Target, a putative ankyrin-like protein: MTDGLSNEVIAGTFDLARQGRLGPLGEMLDAGVPVDVRNPRGDTLLIIAAYAEQTDVVADLIARGADKDAVNANGQTAVSCAVFRRNEPLLRMLLAAGADQDAGAHTAREVADQFQLTEMRAVLDSY

Starting binder, a nanobody (VHH): QVQLQESGGGLVQAGGSLRLSCAASGNSISDETLGWYRQAPGKEREFVAGIDEKGLTSYADSVKGRFTISRDNAKNTVYLQMNSLKPEDTAVYYCAVIRFPPDGDDEKFFYWGQGTQVTVSS

Backbone model:
Amino acid sequence: MTDGLSNEVIAGTFDLARQGRLGPLGEMLDAGVPVDVRNPRGDTLLIIAAYAEQTDVVADLIARGADKDAVNANGQTAVSCAVFRRNEPLLRMLLAAGADQDAGAHTAREVADQFQLTEMRAVLDSY
Amino acid sequence: QVQLQESGGGLVQAGGSLRLSCAASGNSISDETLGWYRQAPGKEREFVAGIDEKGLTSYADSVKGRFTISRDNAKNTVYLQMNSLKPEDTAVYYCAVIRFPPDGDDEKFFYWGQGTQVTVSS
Repeated sequence: MTDGLSNEVIAGTFDLARQGRLGPLGEMLDAGVPVDVRNPRGDTLLIIAAYAEQTDVVADLIARGADKDAVNANGQTAVSCAVFRRNEPLLRMLLAAGADQDAGAHTAREVADQFQLTEMRAVLDSY
Repeated sequence: QVQLQESGGGLVQAGGSLRLSCAASGNSISDETLGWYRQAPGKEREFVAGIDEKGLTSYADSVKGRFTISRDNAKNTVYLQMNSLKPEDTAVYYCAVIRFPPDGDDEKFFYWGQGTQVTVSS
């Protein structure tokens, strides 16, 4: 699905997700950029938006059917990024949408334990 | 490339206090998550305290209420105030930049300082 997309178009789409530019991002997706497009590091838009704490973009990507359990080349998921960023509303949104907190090589529980994020661990344990 | 240098360690009596400093050079730390770790002889390096770019802190249970991490982005420096020190706190203390890409170096989650020795005598 990424055939014919330039690296510049893909990078620009990731910039929009990172910046929380919901309208322009939606236009790129409506024009045919796959919702699960990958950058060279294997990130999806969902992973980048979660790390950047762009909650509205995350919600929109989920509504568009983004793979909630996608794993980048570094073993990270949107859920583990939300834990690292200590963003409880975002974490709850992802978990409520059915994201698998055990996905990835660096699971959400491992991230919470490694960095002593006890409140985030409590959220994870409640699901 | 960020370089980290700890200072402020030394010998102190139980119940005493020390303040560790970690000066960064090469890169600004203002957008980074920073932490203090410690390693006693024959033990694994363990988390002590962390502070993210938003100023949110976390602490190992063994130091809660006694240690305070803080940052001064204008001085590119992170601090660890250690009060009510116990012999069990004896270790080499390391400052770290903690990264959890997607946007960083995929193979390194930690960029370590050189370490500073803290020795707490009873």

The site spans helices and loops of the target. It offers hydrophobic surface at Ile47, Ile48, Tyr51, Cys81, Phe84, Val111 and Phe115, along with charged residues including Arg18, Arg41, Asp43, Glu53, Arg85 and Arg86. The starting nanobody meets most of the hydrophobic surface with CDR3, while CDR2 lies against target Glu53, Arg85 and Arg86.

Residues are numbered sequentially along each chain, not by an antibody scheme. All structures and outcomes here come from computation, and none reflects a measured affinity.

## Design 1

Problem: What does D52S/Y59P, in CDR2, do to the starting design?

Solution: Predicted affinity falls sharply, so the starting design remains the current lead. Binder Asp52 only grazes target Arg86 and binder Tyr59 has no stable contact, yet the variant cannot be placed reliably on the target. Proline restricts the backbone and may disturb the nanobody's structure, but neither substitution is tested alone.

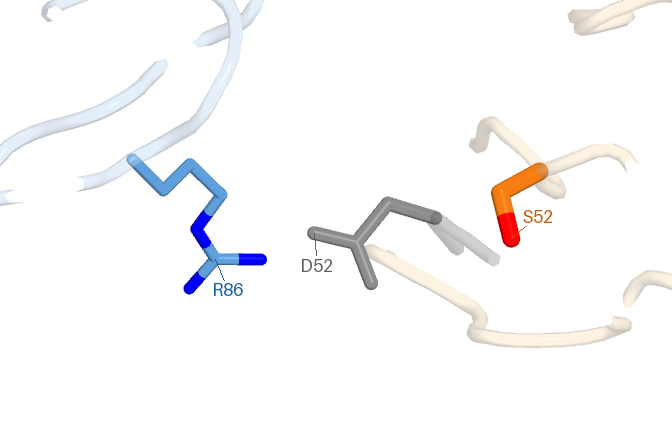
D52S beside target Arg86, with the old side chain gray, the new one orange and the target blue. Throughout, dashed lines are the polar contacts of just the one model drawn; the text counts only contacts that most of the models share.

## Design 2

Problem: How does shortening a CDR2 acid with E53D affect the prediction?

Solution: Predicted affinity rises, and E53D is carried forward. Binder Glu53 forms a salt bridge with target Arg85 but also sits near the target's own Glu53. The shorter Asp53 keeps the bridge without that close approach, which probably reduces repulsion. Binder Lys54 also loses its like-charge encounter with target Arg85, and binder Ile98 gains packing against target Phe84.

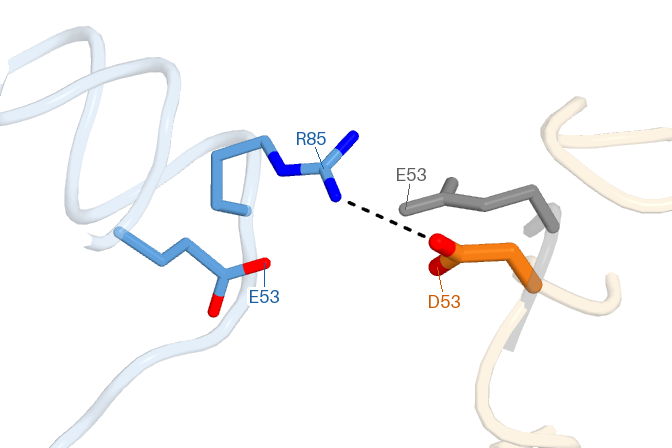
E53D with target Glu53 and Arg85.

## Design 3

Problem: What happens when P101I replaces a CDR3 proline?

Solution: Predicted affinity rises, making this the current lead. Binder Pro101 only brushes target Asn74 and Gln76, whereas Ile101 rests against target Tyr51, a plausible hydrophobic gain. The loop may also settle differently: binder Phe100 gains a backbone hydrogen bond to target Gln76, and binder Asp103 meets target Arg41, though it also nears the like-charged Asp43.

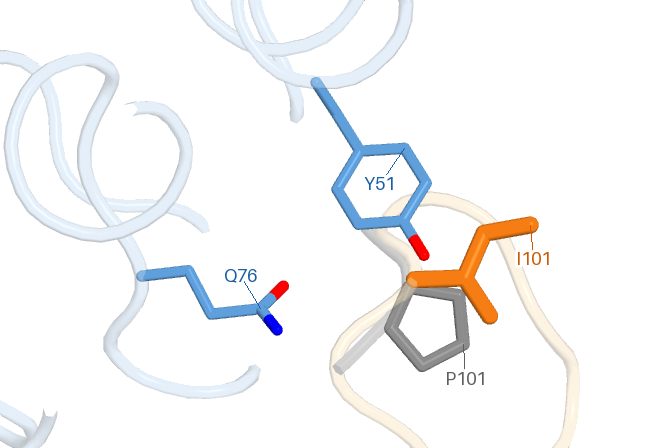
P101I with target Tyr51 and Gln76.

## Design 4

Problem: How does the CDR3 pair I101L/F110H compare with the current lead?

Solution: Predicted affinity is about the same, and neither substitution is kept. Binder Leu101 retains target Tyr51 and adds Ile47 and Cys81, but His110 gives up Phe110's packing against target Gln114 and Phe115. Among other shifts, binder Pro102 leaves target Ile47 and Ile48. Gains and losses may cancel.

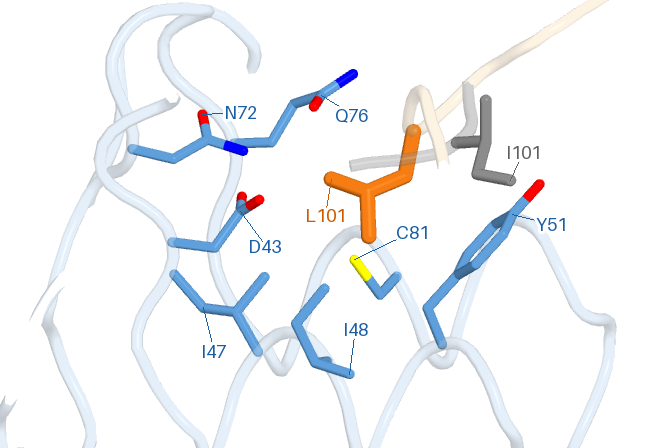
I101L with target residues including Ile47, Ile48, Tyr51 and Cys81.

## Design 5

Problem: What follows from I98T/I101Y in CDR3?

Solution: Predicted affinity falls steeply, and the current lead stands. The contacts do not explain this, since binder residue 98 still meets target Phe84 and Phe115, and residue 101 still meets Tyr51. The smaller, polar threonine may cover the rings poorly, or tyrosine may be too bulky.

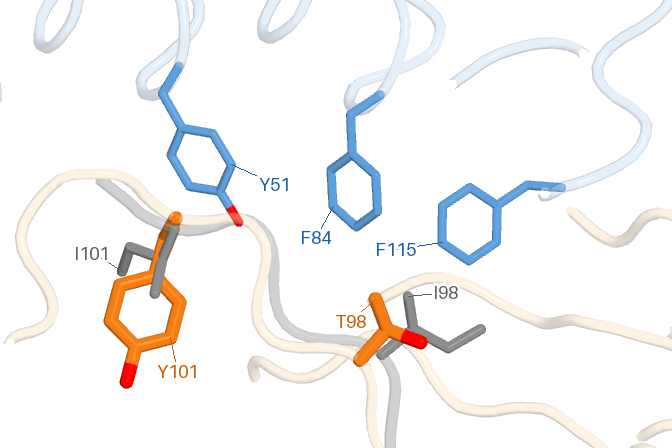
I98T/I101Y with target Tyr51, Phe84 and Phe115.

## Design 6

Problem: Does removing a CDR3 charge with E107N change the prediction?

Solution: Predicted affinity holds roughly level, leaving the current lead in place. Binder Glu107 has no consistent partner, and Asn107 only skims target Asn74, so there appears to be little to gain or lose.

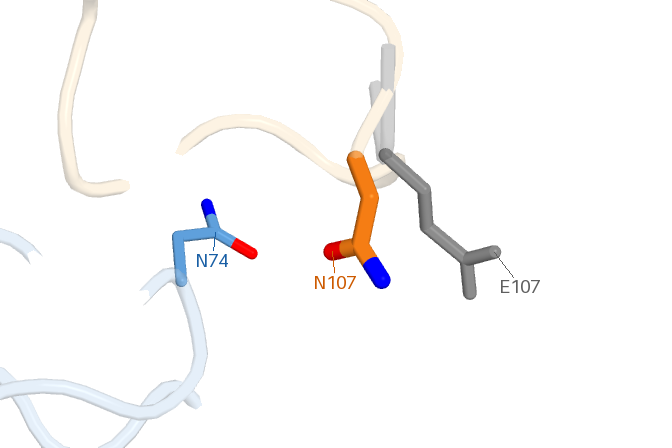
E107N with target Asn74.

## Design 7

Problem: What is the effect of S58L in CDR2?

Solution: Predicted affinity falls a long way, and the substitution is dropped. Binder Ser58 hydrogen-bonds to the backbone of target Phe115, whereas the variant has no dependable binding mode. Leucine lacks the hydroxyl and needs more room, and either difference could be responsible.

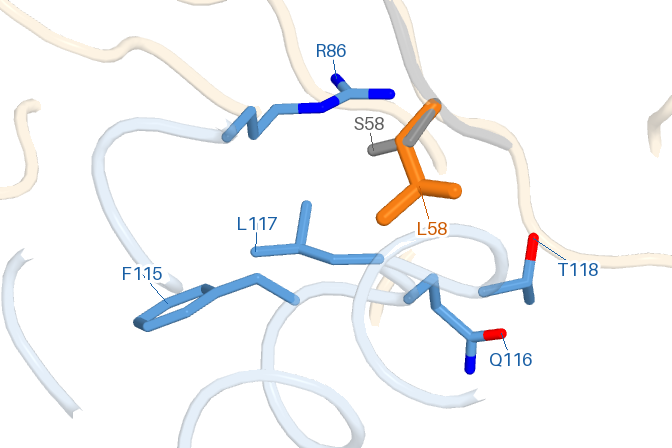
S58L overlaid on the earlier design's pose, with target Arg86 and Phe115 through Thr118.

## Design 8

Problem: How does E32K/D52N, spanning CDR1 and CDR2, fare?

Solution: Predicted affinity falls sharply, so the current lead stays. Binder Glu32 has no stable contact and Asp52 only grazes target Arg85 and Arg86, yet the variant's placement becomes uncertain. Both substitutions make the binder more positive, which may suit this arginine-bearing site poorly, but the pair does not reveal their separate effects.

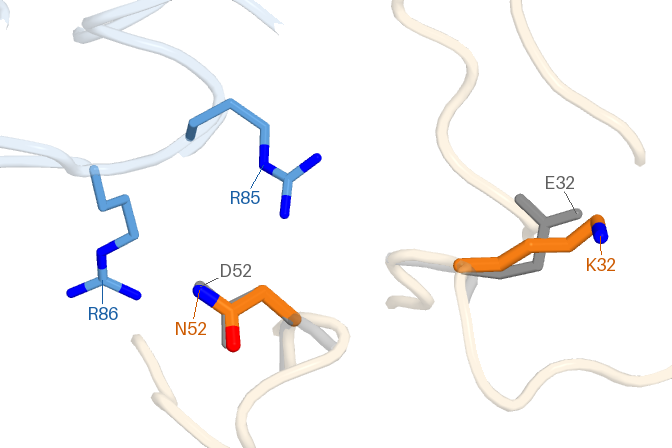
E32K/D52N overlaid on the earlier design's pose, with target Arg85 and Arg86.

## Design 9

Problem: What happens when F100A/I101Y moves an aromatic ring one position along CDR3?

Solution: There is a large fall in predicted affinity, and the pair is discarded. Binder Phe100 nestles among target Gln76, Ser80, Cys81, Phe84, His106 and Val111, while Ile101 meets Tyr51. The variant has no reliable placement. Alanine would leave that pocket largely empty, but I101Y also appears in design 5 and may share the blame.

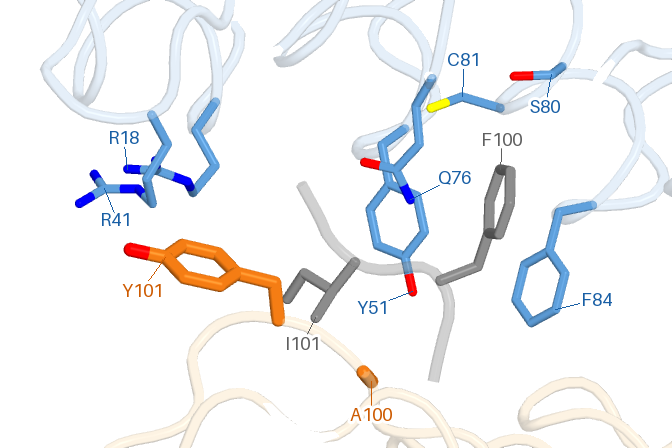
F100A/I101Y overlaid on the earlier design's pose, with target residues including Tyr51, Gln76, Cys81 and Phe84.

## Design 10

Problem: What does removing a CDR2 methyl group with T57S do?

Solution: Predicted affinity hardly moves, and Thr57 stays. Its backbone hydrogen bond to target Arg86 gives way to a glancing contact, and binder Asp103 stops packing against target Arg41. Neither loss seems costly here.

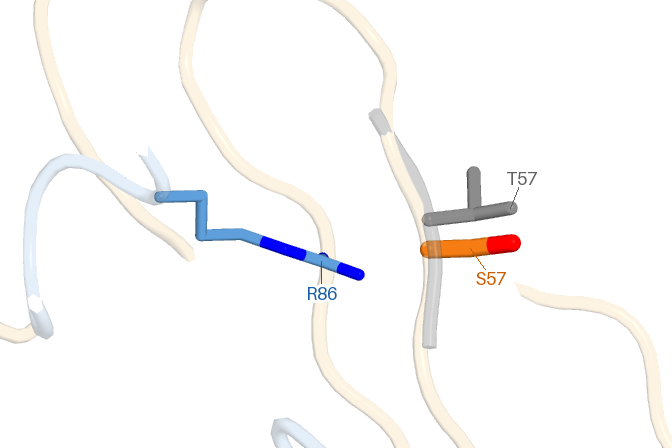
T57S with target Arg86.

## Design 11

Problem: Where does G104D/F109M, in CDR3, leave the prediction?

Solution: Predicted affinity rises, and both substitutions enter the current lead. Binder Gly104 grazes target Arg41, and Asp104 only brushes Arg41 and Asn74. Phe109's packing against target His106 becomes light contact between Met109 and His106, Gln114 and Phe115. Binder Ser58 gains packing with target Gln116, while binder Asp103 loses its packing and backbone hydrogen bond with Arg41. These contacts give no clear explanation, although extra negative charge near Arg41 could help.

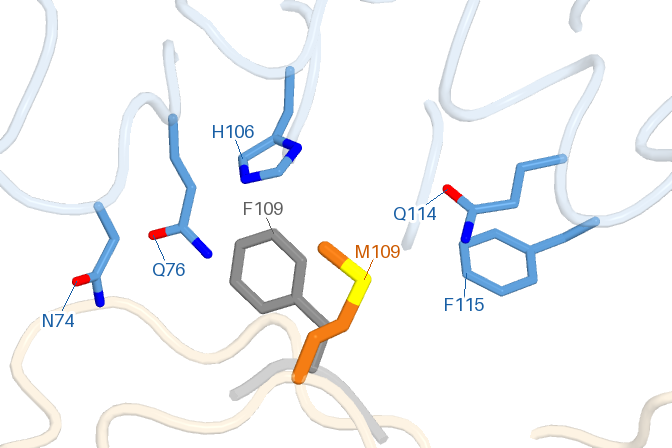
F109M with target Asn74, Gln76, His106, Gln114 and Phe115.

## Design 12

Problem: How does D52S/F100L, in CDR2 and CDR3, compare?

Solution: Predicted affinity falls heavily, and neither substitution is kept. Binder Asp52 has only slight contact with target Arg86, whereas Phe100 fills the pocket around target Phe84. No convincing complex emerges for the variant. Leucine may be unable to replace the broad, flat ring, but D52S also occurs in design 1 and cannot be cleared.

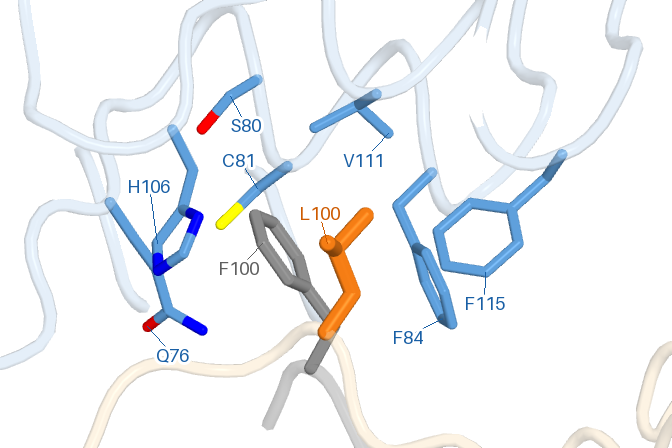
F100L overlaid on the earlier design's pose, with target residues including Cys81, Phe84, His106 and Val111.

## Design 13

Problem: What about K54R/F100L, which pairs the same leucine with another CDR2 substitution?

Solution: Predicted affinity again falls sharply, and the current lead stands. Binder Lys54 makes a salt bridge to target Glu53 and a hydrogen bond to the Arg85 backbone, but the variant cannot be positioned with confidence. Arginine preserves the charge, so suspicion falls mainly on losing Phe100's ring from its pocket, though F100L is not isolated.

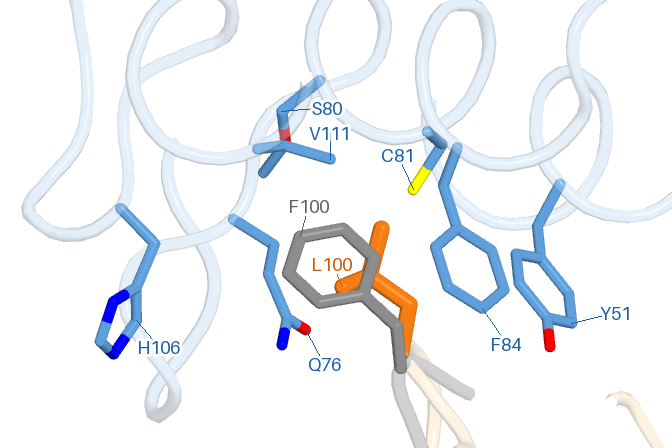
F100L with target residues including Tyr51, Gln76, Phe84 and His106.

## Design 14

Problem: What results from D53E/Y59I in CDR2?

Solution: Predicted affinity falls, so Asp53 and Tyr59 stay. Binder Glu53 keeps the salt bridge to target Arg85 but once more approaches target Glu53. Binder residue 59 only skims target Gln116 in either form. Renewed repulsion is the likelier cause, in agreement with design 2.

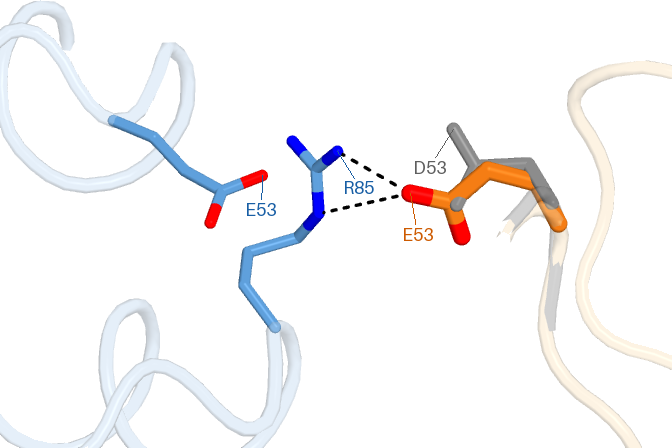
D53E with target Glu53 and Arg85.

## Design 15

Problem: What happens when D52N/E107N replaces acids in CDR2 and CDR3 with amides?

Solution: Predicted affinity rises, and this becomes the current lead. Binder Asn52 lightly touches target Arg85 as well as Arg86, and residue 107 goes from no stable contact to brushing target Asn74. Such small changes do not explain the gain. E107N alone is neutral in design 6, which hints at D52N or the combination, though the background differs. The result also suggests that the fall in design 8 involves E32K.

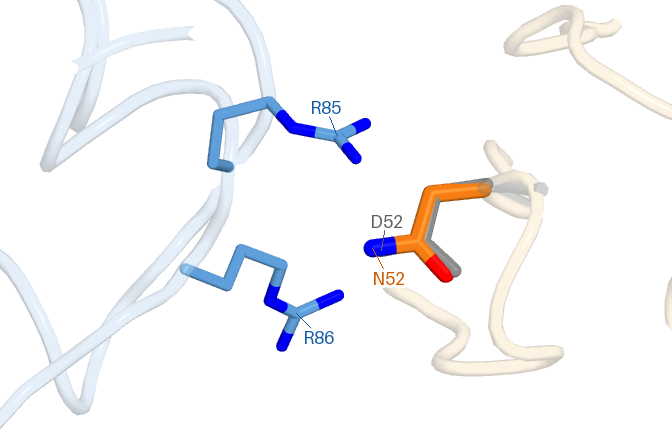
D52N with target Arg85 and Arg86.

## Design 16

Problem: What does I101L, in CDR3, do on its own?

Solution: Predicted affinity is essentially unchanged, and Ile101 stays. Both isomers lie against target Tyr51. Leu101 adds a backbone hydrogen bond to target Asn74, which binder Asn107 now also packs against, without evident benefit. Either aliphatic side chain seems to serve.

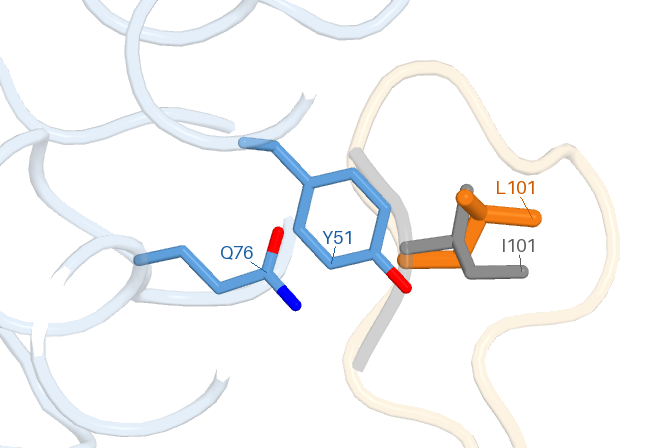
I101L with target Tyr51 and Gln76.

## What the predictions favor

The best overall is design 15, which carries D52N/E53D/P101I/G104D/E107N/F109M. Its modelled interface is confident, and its predicted affinity is far above that of the start.

Final sequence: QVQLQESGGGLVQAGGSLRLSCAASGNSISDETLGWYRQAPGKEREFVAGINDKGLTSYADSVKGRFTISRDNAKNTVYLQMNSLKPEDTAVYYCAVIRFIPDDDDNKMFYWGQGTQVTVSS

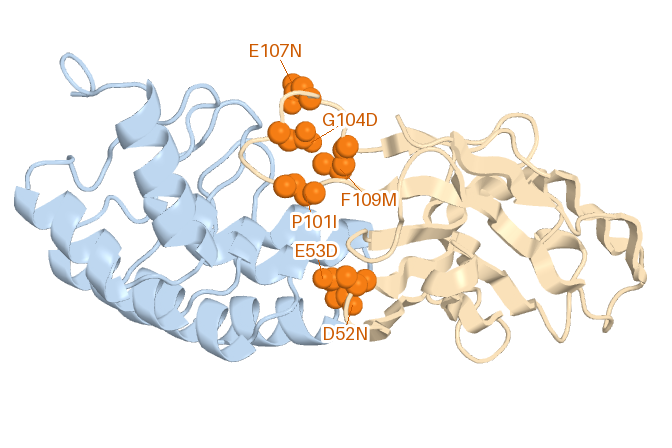
The whole final complex, with the target pale blue, the binder pale orange and side chains that differ from the start as orange spheres.

The predictions favor a hydrophobic center in CDR3. Binder Phe100 fills the pocket formed by target Gln76, Ser80, Cys81, Phe84, His106 and Val111. Ile98 covers target Phe84 and Phe115, isoleucine or leucine at 101 meets target Tyr51, and Pro102 lies against target Ile47, Ile48, Tyr51 and Cys81. Acids suit the next stretch of the loop: in the final model, binder Asp103 forms salt bridges with target Arg18 and Arg41, and binder Asp105 also pairs with Arg41.

In CDR2, they favor precisely sized polar side chains. A short acid at binder position 53 reaches target Arg85 while avoiding target Glu53, which pairs with binder Lys54 instead. The small Ser58 bonds to the backbone of target Phe115. Asparagine is accepted at binder positions 52 and 107, and serine at 57.

The predictions argue most directly against leucine at binder position 58 and the longer glutamate at 53. Replacing Phe100, or introducing Tyr101, Thr98, Lys32, Ser52, Arg54 or Pro59, also accompanies large predicted losses, although each is tested only alongside another substitution.